# Reshaping a minibinder against a Thalassotalea lipoprotein

Let us begin with a tyrosine. It sat on a helix of our target, a lipoprotein from Thalassotalea, offering an aromatic ring beside a histidine and an aspartate. Facing it was a helical minibinder of 81 residues. Every structure here was computed, and every binding outcome was inferred from those structures rather than measured.

The target: MFKHSVILLLLTVITACANRSTNLTQMNTDIRHYITANDMTAVDRVTSFRFHGWNSISDEFLVLTSSPKRKYLIELLGYCSDIRWAHTIKLERSMDSSLHAKFDSIGIPGQPALNCRIEKIYPITSEQEDVIFAIKNPPEEETSNQ

The starting binder: NFFELEMALKNLSGIQMRILFEMLLKEFKKEFGELPEEFEKIFQRFKKVFKKNRGANTKELRKILQEFIEKFEKKLEKKKQ

The two are predicted to dock like this:
Amino acid sequence: MFKHSVILLLLTVITACANRSTNLTQMNTDIRHYITANDMTAVDRVTSFRFHGWNSISDEFLVLTSSPKRKYLIELLGYCSDIRWAHTIKLERSMDSSLHAKFDSIGIPGQPALNCRIEKIYPITSEQEDVIFAIKNPPEEETSNQ
Amino acid sequence: NFFELEMALKNLSGIQMRILFEMLLKEFKKEFGELPEEFEKIFQRFKKVFKKNRGANTKELRKILQEFIEKFEKKLEKKKQ
């Protein structure tokens, strides 16, 4: 009874939050739950950061790549809906060789009013990146497994 | 209730099951200090099936999580004795 209560409580919390959400809200909620479940620790800055590439995830998250093994999940401050559809992005950095949480921003070329402040930077492994991409591109499973 | 657990797990997405499993691992480590090899192997099987099916909530995936939960509950019972 007591042991089932703890597990059922965790199950209920995840289910209740997820079931009320839209696809985008669900995506952001799942990412935040994954961050918590993995005890992912944000860093204040990334030294020797080179902008090698990026992948859009949602209106609140994206992945930046500095090298094949140095990838970062970026949490943006507030909603930055245009970033999801951007063809390219630019980094607005205070220092050329680094990336700083809270001080640096992401913009879109040709949209000078857009300034998407970086709130948190999470170093991620390839396995964590795979899970994050599965959140973005959910499989056809429970209802589409036909 | 294993039947009730199966019904609850069927309502989750595969990613929600992955997150739940990782939360359970965190609770296990909090309670027992570390993750024994037996439990680590269950999680590795879960990850392999998860990746094989591109994160879909399959019956195979649910069975692996249920195996973990059952063994976790049994270990908690022994600790209370």

That tyrosine was the target's Tyr34, and the binder's second helix lay against it. Each mutant was compared with its parent, the best design up to that point.

## R18H

The R18H substitution sharply reduced predicted affinity. In the parent, Arg18 reached from helix 2 to form a salt bridge with target Glu127. With histidine, the binder could not be placed reliably. Being shorter and mostly uncharged, histidine probably could not sustain the bridge.

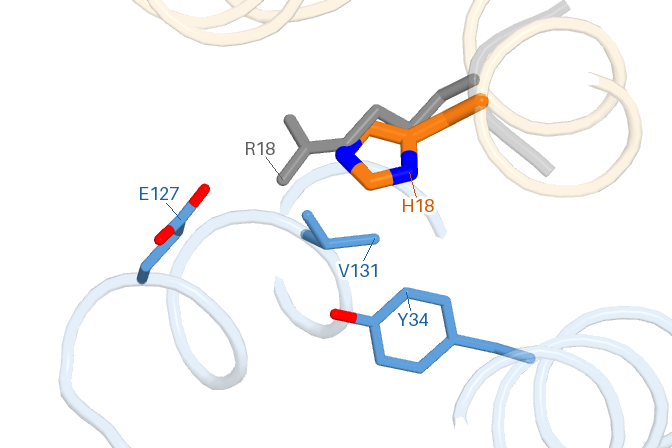
R18H, with the old side chain in gray, the new one in orange, and target Tyr34, Glu127 and Val131 in blue. Only one of the repeated predictions is pictured each time, with dashes for its possible hydrogen bonds; the description keeps to bonds found in a majority of the models.

## E22K

With E22K present, the binder's hold was predicted to loosen greatly. Glu22, on helix 2, had hydrogen-bonded to target Asn38, while the mutant had no dependable pose. The reversed charge may have been unwelcome here.

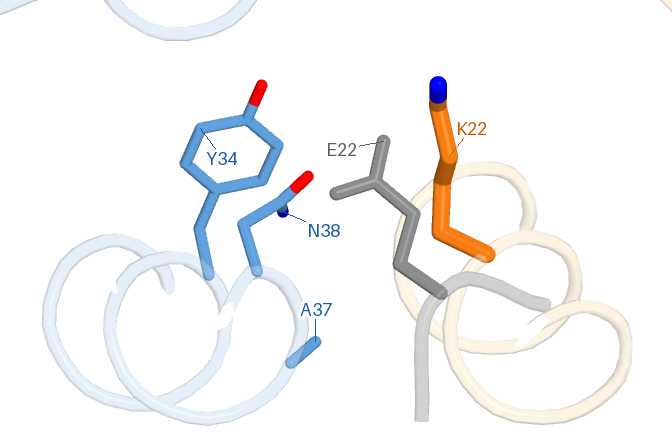
E22K beside target Tyr34, Ala37 and Asn38.

## R54F+A56Y

For R54F+A56Y, predicted affinity went down. In the loop before the binder's fourth helix, Ala56 had rested against target Pro139, which Arg54 only grazed. The mutant's placement was uncertain. Two aromatic rings may have crowded the loop, but neither could be blamed alone.

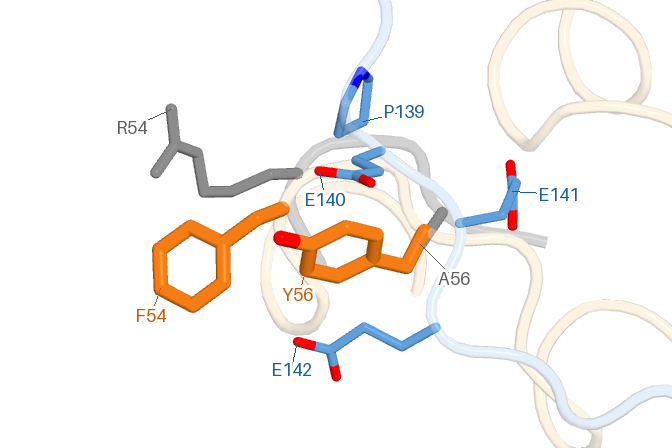
R54F+A56Y near target Pro139, Glu140, Glu141 and Glu142.

## E77F

On this prediction, E77F made binding little different. Glu77, on helix 4, had touched target Lys3. Phenylalanine found no lasting partner and the binder shifted, so the old contact appeared dispensable. The parent stayed.

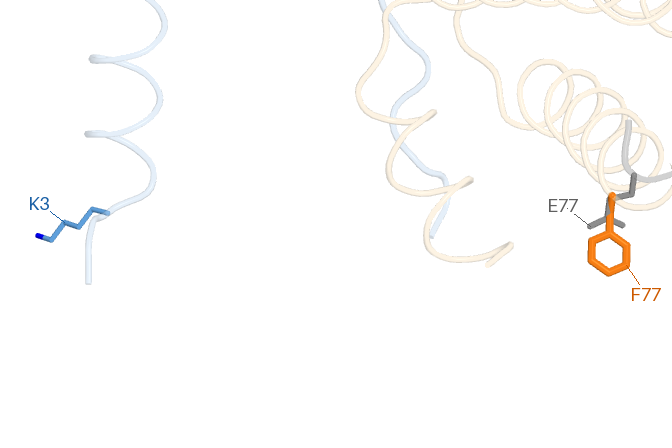
E77F with target Lys3.

## I19H

The I19H substitution greatly reduced modelled affinity. Ile19, on helix 2, had nestled against target Asp30, His33 and Tyr34, and histidine left no trustworthy pose. A flat, polar ring was presumably a poor substitute for a branched hydrocarbon.

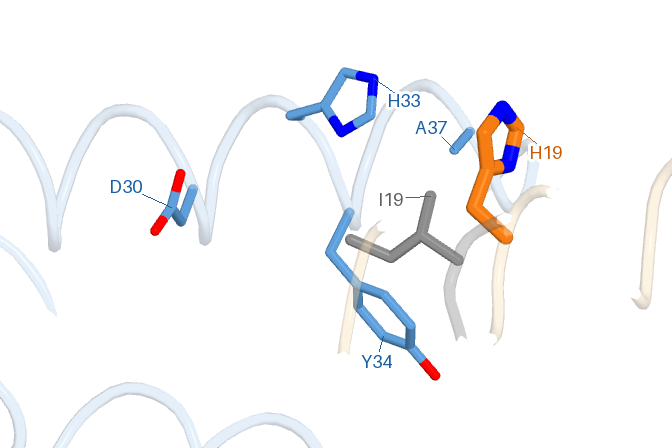
I19H among target Asp30, His33, Tyr34 and Ala37.

## E27Q+K51Y

With E27Q+K51Y present, the predicted hold stayed about the same. On helix 2, Gln27 met target Val6, where Glu27 had lacked a steady partner. On helix 3, Lys51 had brushed target Asp130, and tyrosine merely skimmed it, Glu127 and Val131. The binder shifted, bringing its Ile19 against target Ile135 and its Leu24 against target Ile7. Extra contacts brought no evident benefit, and neither replacement was kept.

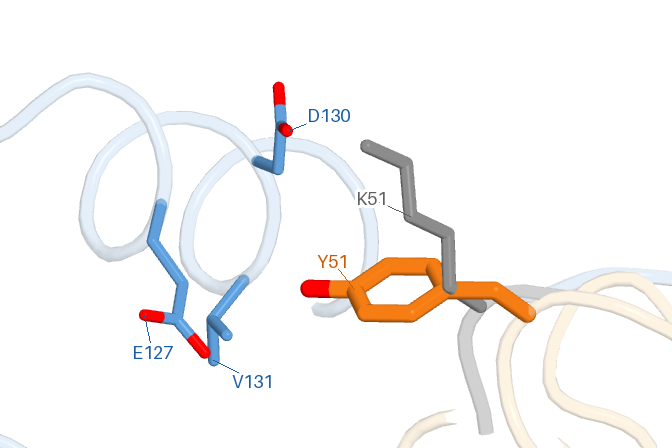
K51Y near target Glu127, Asp130 and Val131.

## E77Q

For E77Q, predicted affinity was flat. Glutamine gave up the helix 4 contact with target Lys3. Elsewhere, binder Lys10 met target Asn145, and the backbone of binder Gly14 hydrogen-bonded to target Glu141. Position 77 again seemed to matter little, and the parent remained.

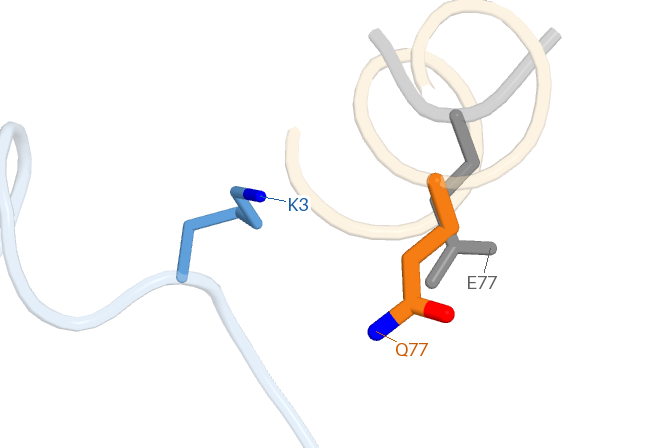
E77Q with target Lys3.

## I15H+E22Y

On this prediction, I15H+E22Y made binding much weaker. Along helix 2, Ile15 had leaned on target Ile135, and Glu22 had bonded to target Asn38. No reliable pose emerged. A polar ring may have suited the Ile135 patch badly, though the pair's effects could not be separated.

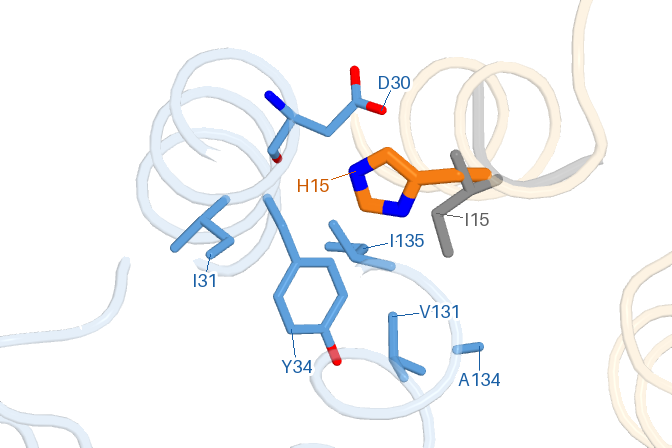
I15H, with the mutant laid onto the parent's pose, among target Asp30, Ile31, Tyr34, Val131, Ala134 and Ile135.

## I15M

The I15M substitution severely reduced predicted affinity. Where binder Ile15 had fitted against target Ile135, methionine gave no convincing complex. Since both side chains are hydrophobic, I would infer that isoleucine's compact, branched shape mattered too.

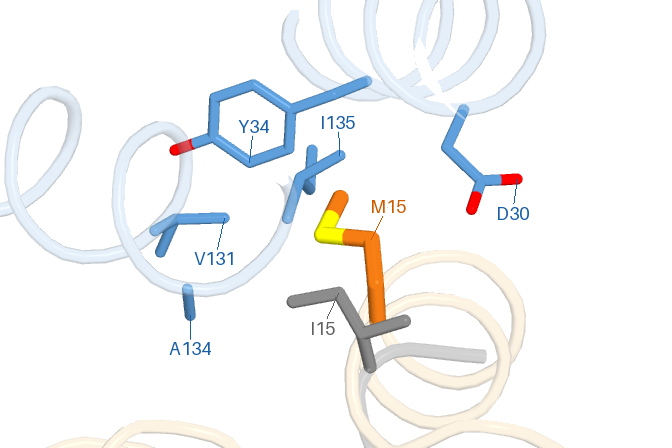
I15M among target Asp30, Tyr34, Val131, Ala134 and Ile135.

## A56G

With A56G present, the binder's hold was predicted to tighten greatly. Alanine's contact with target Pro139 gave way to a hydrogen bond between the backbones of Gly56 and target Glu142. As the binder shifted, its Arg54 settled on Pro139 and bonded to the backbone of target Asn137, and its Leu20 reached target Leu10. Glycine's small size and backbone freedom probably let the loop fit better. This mutant became the parent.

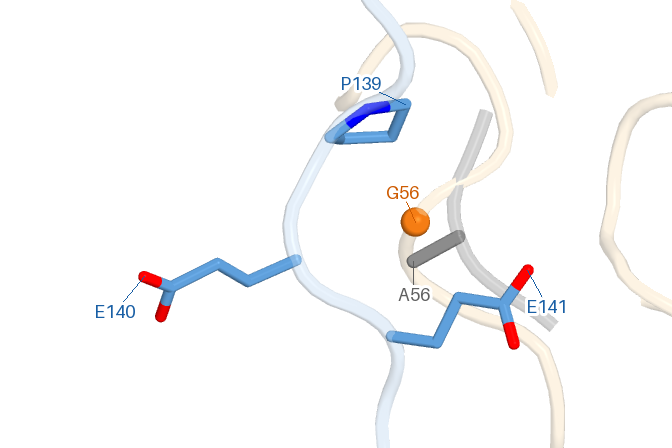
A56G beside target Pro139, Glu140 and Glu141.

## R18H+T58V

For R18H+T58V, predicted affinity fell steeply. His18 touched target Val131, but the salt bridge to Glu127 was gone. On helix 4, Val58 kept threonine's contact with target Glu141 but, having no hydroxyl, lost its hydrogen bond to the Glu142 backbone. Binder Glu22 gained contact with target Ala37. Given its earlier result, R18H might have explained the fall by itself.

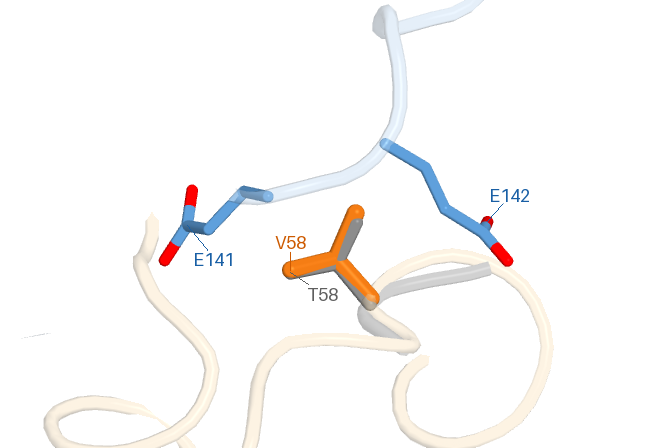
T58V beside target Glu141 and Glu142.

## N1Y+M23D

On this prediction, N1Y+M23D made binding weaker. At the binder's tip, Asn1 had lacked a steady partner, and tyrosine only brushed target His4 and Ile7. On helix 2, Met23 had pressed against target Ala37, which aspartate scarcely reached. Binder Glu22 picked up Ala37, but Arg54, Gly56 and Thr58 lost contacts with target Pro139, Glu142 and Glu141, respectively. A charge on a nonpolar surface was a plausible, unproven cause.

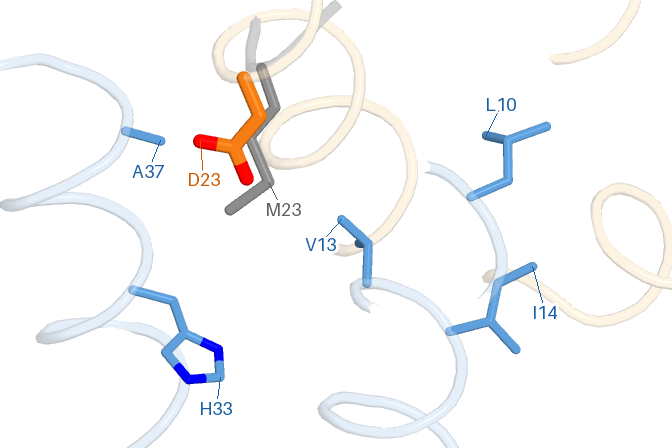
M23D among target Leu10, Val13, Ile14, His33 and Ala37.

## F50W

The F50W substitution enhanced predicted affinity. From helix 3, Phe50 had hardly reached target Val131 and Ala134, whereas tryptophan lay against both. Its larger ring system apparently filled a gap over these small hydrophobic residues. F50W joined A56G in the parent.

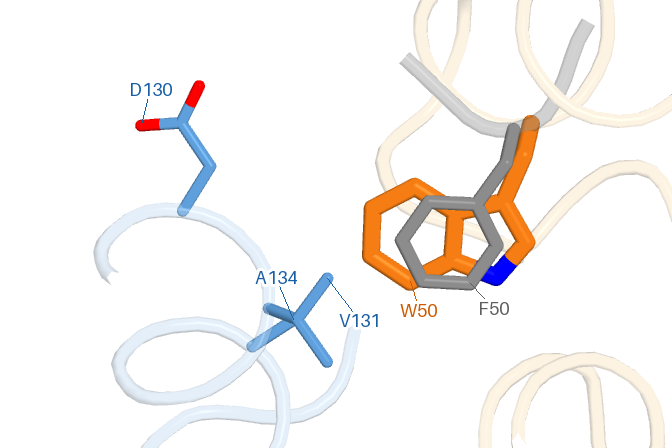
F50W with target Asp130, Val131 and Ala134.

## N11P+E22L

With N11P+E22L present, the predicted hold tightened. Loop position 11 made no lasting target contact before or after. Leu22 traded glutamate's hydrogen bond to target Asn38 for packing against Tyr34 and Ala37, a natural setting for leucine.

The binder moved, its Arg18 gaining target Val131 and its Leu20 exchanging target Leu11 for Leu9 and Val13, while its Gln16 and Met23 left target Ile14. Leucine offered the more visible explanation, but proline might have helped by stiffening the loop. Both were carried forward.

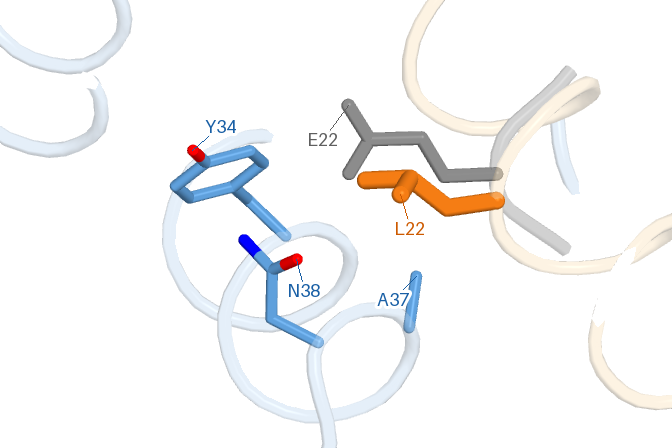
E22L beside target Tyr34, Ala37 and Asn38.

## M23A

For M23A, predicted affinity dropped. Met23 had spanned target Leu9 and Ala37. Alanine only grazed Ala37, and binder Leu20 lost target Leu10 and Val13. Together with the aspartate mutant, this suggested that position 23 needed a long, nonpolar side chain.

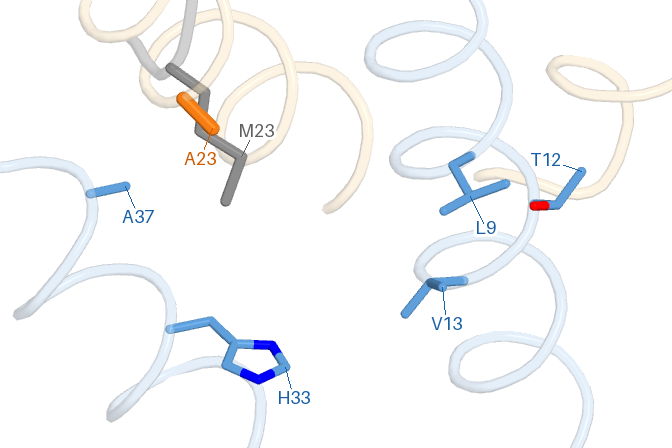
M23A among target Leu9, Thr12, Val13, His33 and Ala37.

## E27Q

On this prediction, E27Q left binding about the same. Glu27 had lain against target Leu9, and glutamine met Val6 instead. In the shifted pose, binder Glu73 gained target His4, while binder Leu20 and Met23 lost Leu9, and Leu20 also lost target Val13. The contacts alone did not explain why this balanced out. The replacement was not kept.

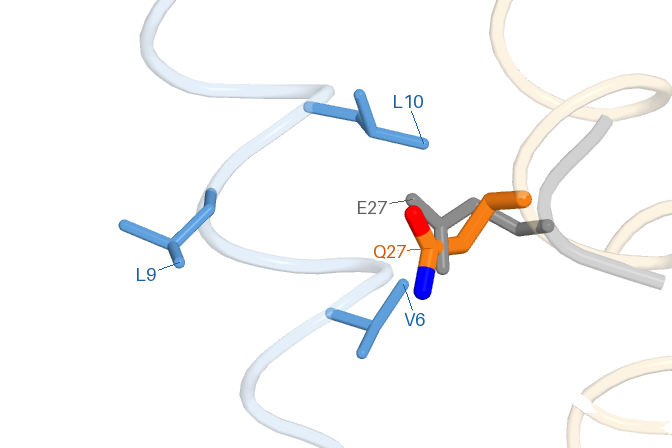
E27Q near target Val6, Leu9 and Leu10.

## N11P+E22L+F50W+A56G

The best design overall carried these four replacements. It was predicted to bind far better than the starting binder, with a confidently modelled interface.

Its sequence: NFFELEMALKPLSGIQMRILFLMLLKEFKKEFGELPEEFEKIFQRFKKVWKKNRGGNTKELRKILQEFIEKFEKKLEKKKQ

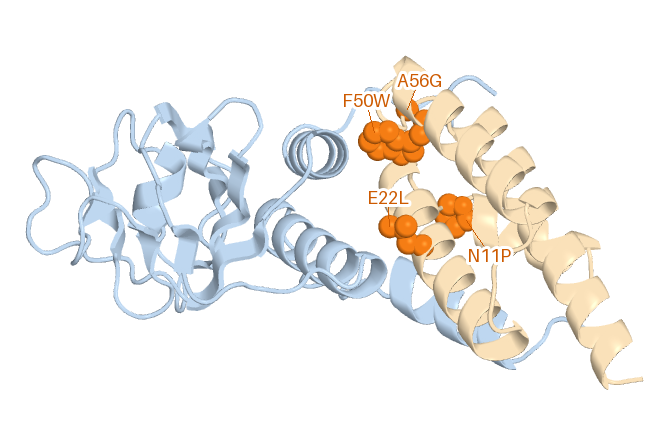
The whole final complex, with the target in pale blue, the binder in pale orange, and N11P+E22L+F50W+A56G as orange spheres.

So what did this target want? The predictions favored a hydrophobic face on the binder's second helix: branched Ile15 against target Ala134 and Ile135, Ile19 and Leu22 around target Tyr34, Leu20 on target Leu9, Leu10 and Val13, and a long Met23 between target Leu9 and Ala37. Positive charges flanked that face, with binder Arg18 and Lys47 pairing with target Glu127, and binder Lys26 with target Asp39, although neither lysine was varied. Beyond the helix, the models favored a large aromatic at binder position 50 and glycine at 56, whose backbone met that of target Glu142.

The replacements tried at binder positions 27, 51 and 77 made little predicted difference. The things to avoid, by these predictions, were histidine at 18 or 19, methionine at 15, lysine at 22, a short side chain at 23, and aromatics together at 54 and 56.